# Nanobody substitutions against NADPH-dependent ferric-chelate reductase

Target, NADPH-dependent ferric-chelate reductase: MNNAKSGFTLARRPLELRFRTLTLAAREWIAPDFVRVRLTGSDLAGFDSLGADDHMRLFFVDAPTDSVEELRAAPSREYTPLAWGEDWLDVEFAVHGDEGVAAPWAATAPLGSVVGVGGPRGSLVLEGEPDGWLLAGDETAIPAIRRFAARIPAGVPARIAIEVRGAEHELALDAPVPVEWIHRGGAPAGSVLTEFLGALAEADRPGEAPFVFVAAESSIVKPGRALLERWGVDTAQAIVKGYWKRGEAEYHAPH

Starting nanobody, numbered sequentially along the chain: QVQLVESGGGLVQTGDSLRLSCAASGRTDSIYFMGWFRQAPGKERELVAAILWSYGYTYYADFAKGRFTISRDNAKNMLYLRMSSLKPEDTAVYYCAALEKPTTFDGESDYNYWGQGTQVTVSS

All structures and substitution effects described here are computed predictions, not measurements.

## Design 1: Thr103→Gly

Thr103, in the binder's CDR3 loop, only grazes target Arg27. With Thr103→Gly, predicted binding is essentially unchanged. Glycine makes marginal contact with target Trp29, and the threonine side chain appears dispensable. The starting sequence remains the baseline.

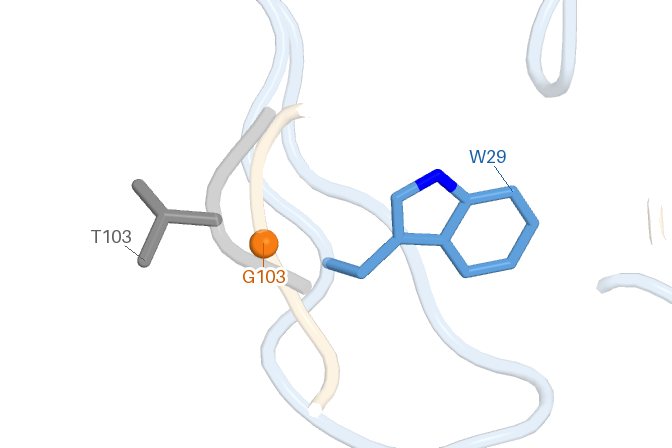
Thr103→Gly near target Trp29, with the old side chain in gray, the new residue in orange and target residues in blue. The close-ups each come from a single predicted structure, whose polar contacts are dashed; the description keeps to bonds found in a majority of the models.

## Design 2: Thr104→Leu

Binder Thr104, in CDR3, rests against target Leu111. Thr104→Leu weakens predicted binding. No reliable pose emerges, so the cause is uncertain, but this site may not suit a larger, wholly nonpolar side chain. The baseline keeps threonine.

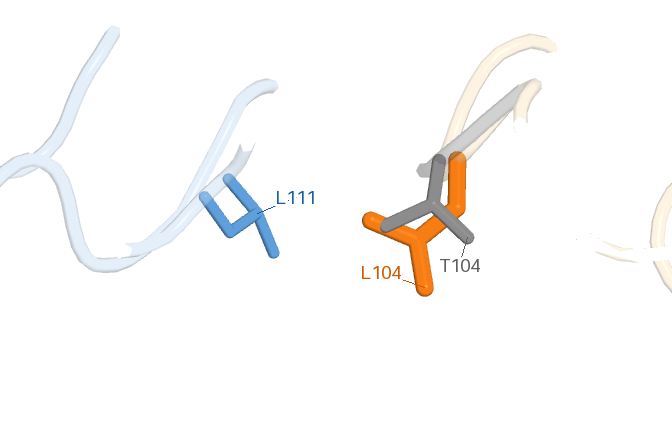
Thr104→Leu beside target Leu111.

## Design 3: Tyr55→Phe

Tyr55, in the binder's CDR2, lies against target loop residues Asp33, His96 and Gly97. Predicted binding is weaker after Tyr55→Phe, and the binder cannot be placed with confidence. Only a hydroxyl is removed, which suggests that this polar patch prefers a polar tip, although the tyrosine shows no hydrogen bond. The substitution is dropped.

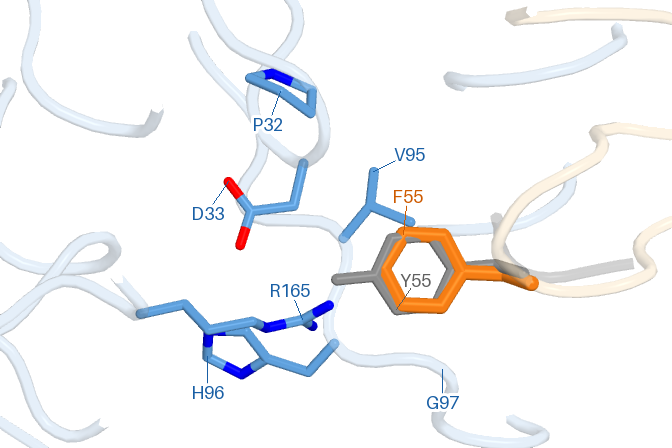
Tyr55→Phe among target residues including Asp33, His96 and Gly97.

## Design 4: Tyr57→Arg and Thr58→Leu

In CDR2, binder Tyr57 contacts target Val95, Ala103 and Pro104 and hydrogen-bonds to the backbone of target Gly97 and Asp98. Binder Thr58 brushes target Thr108. The pair gives weaker predicted binding and an uncertain pose. Charged arginine may suit the largely nonpolar surface less than a ring does, but either substitution could be responsible. Neither is kept.

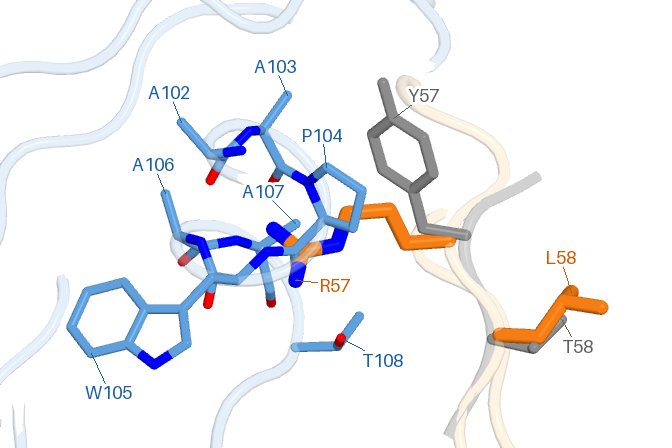
Tyr57→Arg and Thr58→Leu overlaid on the baseline pose, near target Ala103, Pro104, Ala107 and Thr108.

## Design 5: Pro102→Arg

Binder Pro102, in CDR3, sits against target Trp29. Replacing it with arginine weakens predicted binding and leaves no dependable pose. Proline both restrains a loop and offers a compact nonpolar face to tryptophan, and a long, flexible side chain may forfeit both benefits. Proline stays.

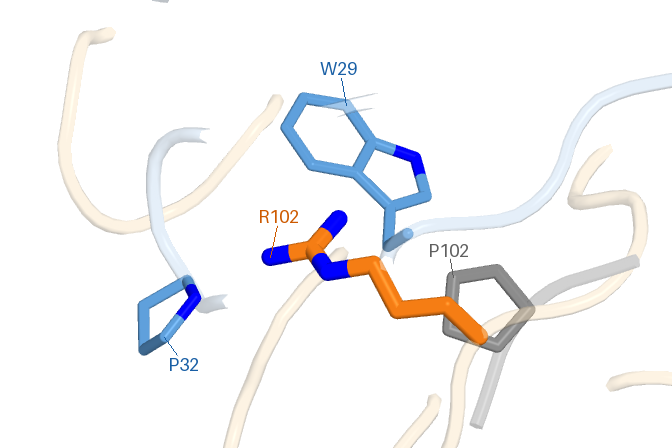
Pro102→Arg beside target Trp29 and Pro32.

## Design 6: Leu52→Gly and Thr103→Gly

Binder Leu52, in CDR2, contacts target Trp29, while binder Thr103 lightly touches target Arg27. With glycine at both positions, predicted binding is weaker and the pose is unresolved. Because Thr103→Gly alone is neutral, the likelier cause is the loss of leucine's packing against the tryptophan. The baseline is unchanged.

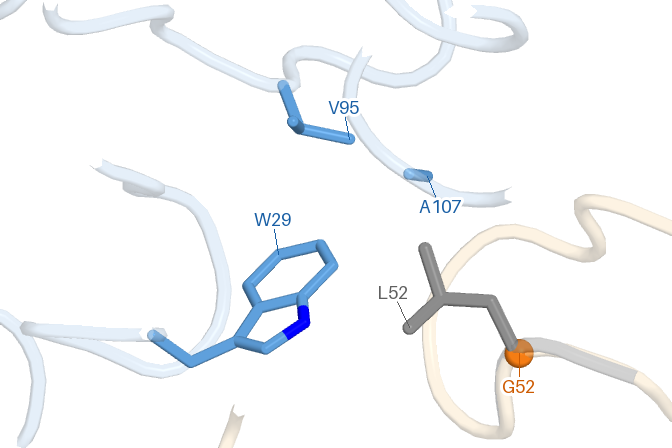
Leu52→Gly overlaid on the baseline pose, with target Trp29, Val95 and Ala107.

## Design 7: Thr104→Ile

Thr104→Ile alters the binder residue that meets target Leu111. The result is weaker predicted binding, with no trustworthy pose. Isoleucine preserves threonine's branching yet fares as leucine does, suggesting that small size or the hydroxyl matters here. Threonine is retained.

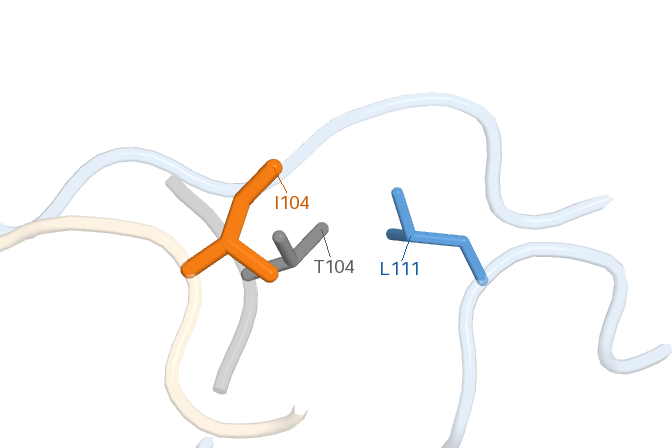
Thr104→Ile beside target Leu111.

## Design 8: Leu52→Tyr

Binder Leu52 offers an aliphatic surface to target Trp29. Leu52→Tyr makes predicted binding stronger. Tyrosine keeps that contact and hydrogen-bonds to both the backbone and side chain of target Asp33, while binder Tyr57 gains contact with target Ala107. A ring with a polar tip probably suits this boundary between an aromatic residue and a polar loop. This design becomes the baseline.

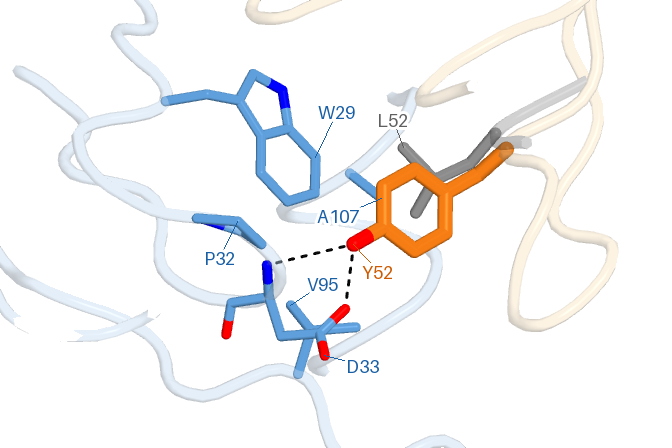
Leu52→Tyr with target Trp29, Pro32, Asp33, Val95 and Ala107.

## Design 9: Thr103→Gly and Asp106→Glu

In the baseline's CDR3, Thr103 skims target strand residues Arg27, Glu28 and Trp29, and Asp106 has no consistent target contact. Together, the substitutions strengthen predicted binding. Binder Gly103 forms a backbone-to-backbone hydrogen bond with target Trp29, and binder Glu106 forms a salt bridge with target Arg27.

Glycine may let the loop approach the strand, while glutamate's extra methylene may bring its charge within reach of the arginine. Thr103→Gly alone is neutral in the starting sequence, but neither substitution is isolated on this baseline. Both are carried forward.

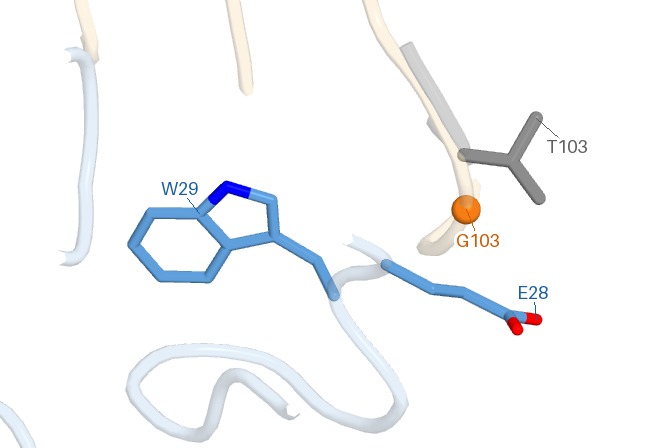
Thr103→Gly beside target Glu28 and Trp29.

## Design 10: Tyr32→Ala

Tyr32, in the binder's CDR1, lies against target Trp29 and Pro32 and hydrogen-bonds to the backbone of target Ala31. Predicted binding weakens with Tyr32→Ala. Alanine makes no lasting contact, presumably because it is too short, and a gained contact between binder Pro102 and target Trp29 does not compensate. The substitution is discarded.

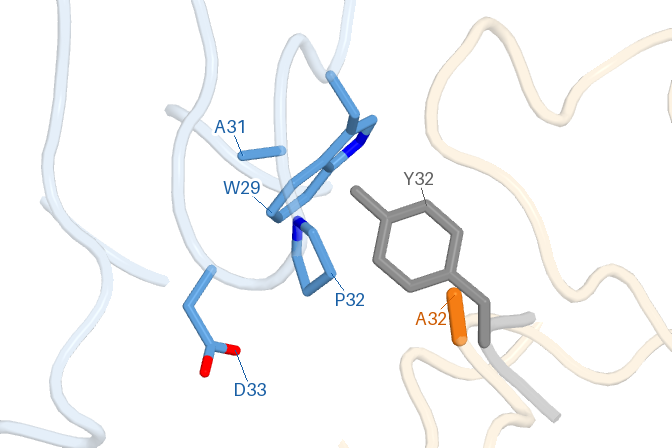
Tyr32→Ala near target Trp29, Ala31, Pro32 and Asp33.

## Design 11: Tyr32→His

Tyr32→His places a smaller polar ring where the binder's tyrosine meets target Trp29, Ala31 and Pro32. Predicted binding is much stronger. Histidine keeps the packing against target Trp29 and Pro32, and its hydrogen bond goes to the backbone of Pro32 instead of Ala31.

Other contacts shift too. Binder Tyr52 trades its hydrogen bonds with target Asp33 for one with the target Pro32 backbone, and gains the contact with target Val95 that binder Tyr57 loses. Binder Pro102 gains contact with target Trp29. The compact ring may allow these residues to settle together more favorably. This design is the new baseline.

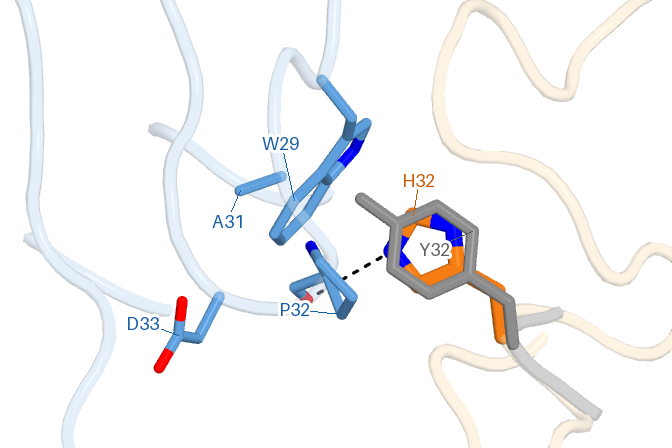
Tyr32→His with target Trp29, Ala31, Pro32 and Asp33.

## Design 12: Tyr57→Phe

Binder Tyr57 now covers target helix residues Ala103, Pro104 and Ala107. Tyr57→Phe leaves predicted binding about the same. Phenylalanine keeps all three contacts and adds target Asp98, so the ring appears to matter more than the hydroxyl. The baseline retains tyrosine.

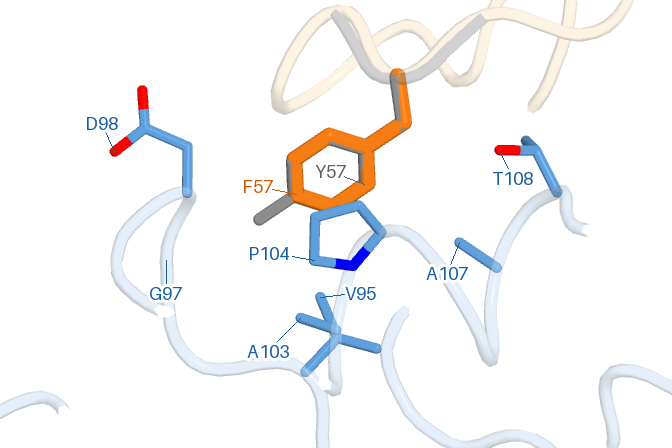
Tyr57→Phe near target Asp98, Ala103, Pro104 and Ala107.

## Design 13: Tyr55→Gln

Binder Tyr55 rests on target Val95, His96 and Gly97. Predicted binding hardly changes with Tyr55→Gln, although glutamine only grazes target Gly97. Given the loss with phenylalanine, polarity may count for more than packing here, though the two designs have different baselines. Tyrosine stays.

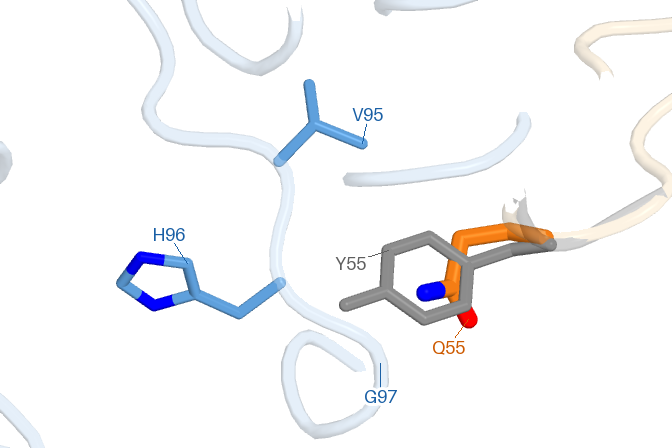
Tyr55→Gln beside target Val95, His96 and Gly97.

## Design 14: His32→Thr and Gly103→Asn

Binder His32 contacts target Trp29 and Pro32, hydrogen-bonding to the latter's backbone, and binder Gly103 pairs with the backbone of target Trp29. The double substitution gives much weaker predicted binding.

Threonine retains only the Trp29 contact, and asparagine bonds to the backbone of target Arg27 instead of Trp29. Binder Tyr52 switches its hydrogen bond from target Pro32 to Asp33, and binder Pro102 loses target Ala31 and Pro32. This broad disruption probably explains the loss, but it cannot be assigned to either substitution. Both are dropped.

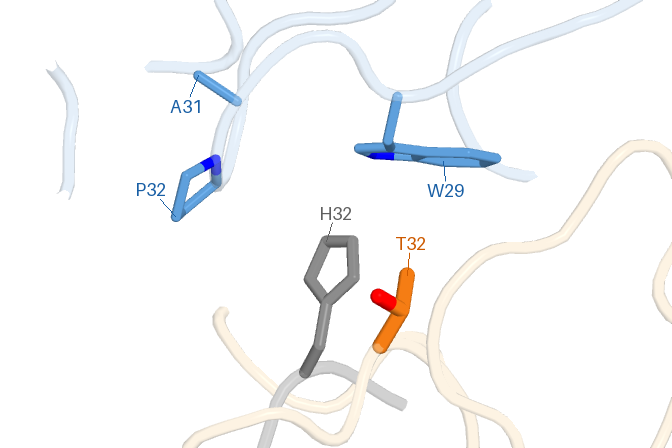
His32→Thr near target Trp29, Ala31 and Pro32.

## Design 15: Gly103→Met

Gly103→Met adds a long side chain where the binder's backbone hydrogen-bonds to target Trp29. Predicted binding becomes much weaker. The backbone bond survives, methionine contacts target Glu28, and binder Tyr52 gains a hydrogen bond to target Asp33, so the contacts do not explain the loss. The loop may need a conformation that glycine adopts most easily. Glycine is kept.

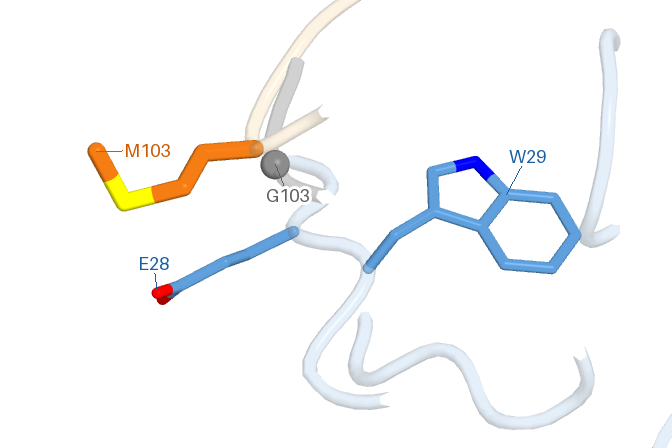
Gly103→Met beside target Glu28 and Trp29.

## Design 16: Gly103→Ser

Gly103→Ser puts a small polar side chain at the same backbone contact with target Trp29. Again, predicted binding is much weaker. Serine loses the backbone hydrogen bond and scarcely reaches the tryptophan, while binder Tyr52 bonds to target Asp33. Losses with both small and large side chains suggest a need for glycine's backbone freedom. The baseline stands.

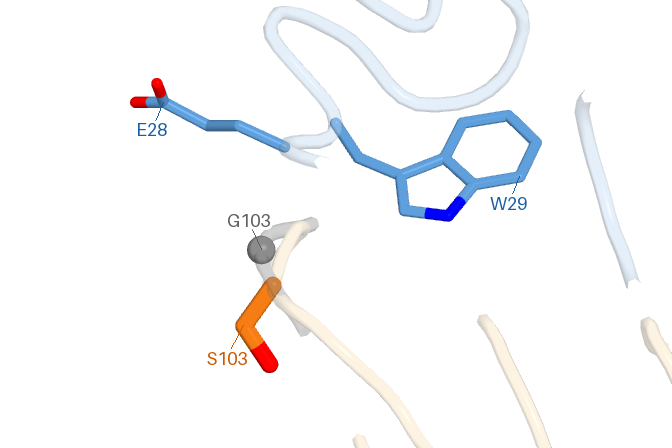
Gly103→Ser beside target Glu28 and Trp29.

## Final design

Design 11 is the best overall, combining Tyr32→His, Leu52→Tyr, Thr103→Gly and Asp106→Glu. Its interface is modelled with confidence, and its predicted binding is much stronger than that of the starting nanobody.

Final sequence: QVQLVESGGGLVQTGDSLRLSCAASGRTDSIHFMGWFRQAPGKERELVAAIYWSYGYTYYADFAKGRFTISRDNAKNMLYLRMSSLKPEDTAVYYCAALEKPGTFEGESDYNYWGQGTQVTVSS

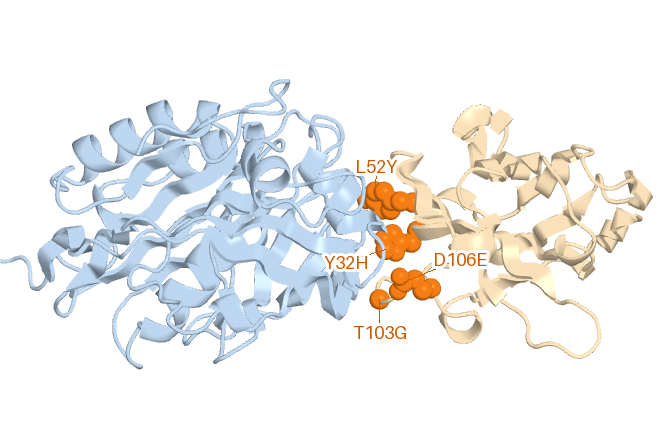
The final complex, with the target in pale blue, the binder in pale orange and side chains that differ from the start as orange spheres.

## What the target wants from a binder

The predictions favor a binder that surrounds target Trp29 with rings, here His32, Phe33, Tyr52 and Pro102. Histidine and tyrosine at binder positions 32 and 52 also hydrogen-bond to the backbone of target Pro32. Along the target strand, the preferred combination is binder Gly103, pairing with the Trp29 backbone, and binder Glu106, reaching Arg27.

The target helix around Ala103, Pro104 and Ala107 accepts tyrosine or phenylalanine at binder position 57, while binder position 55 appears to want a polar tip. Binder Phe33, Thr58, Tyr59 and Phe105 gather around target Thr108, though none is varied alone.

The predictions disfavor alanine at binder position 32, phenylalanine at 55, arginine at 102, leucine or isoleucine at 104, and probably glycine at 52. In the final interface, they also argue against adding a side chain at binder position 103, even one that makes extra contacts.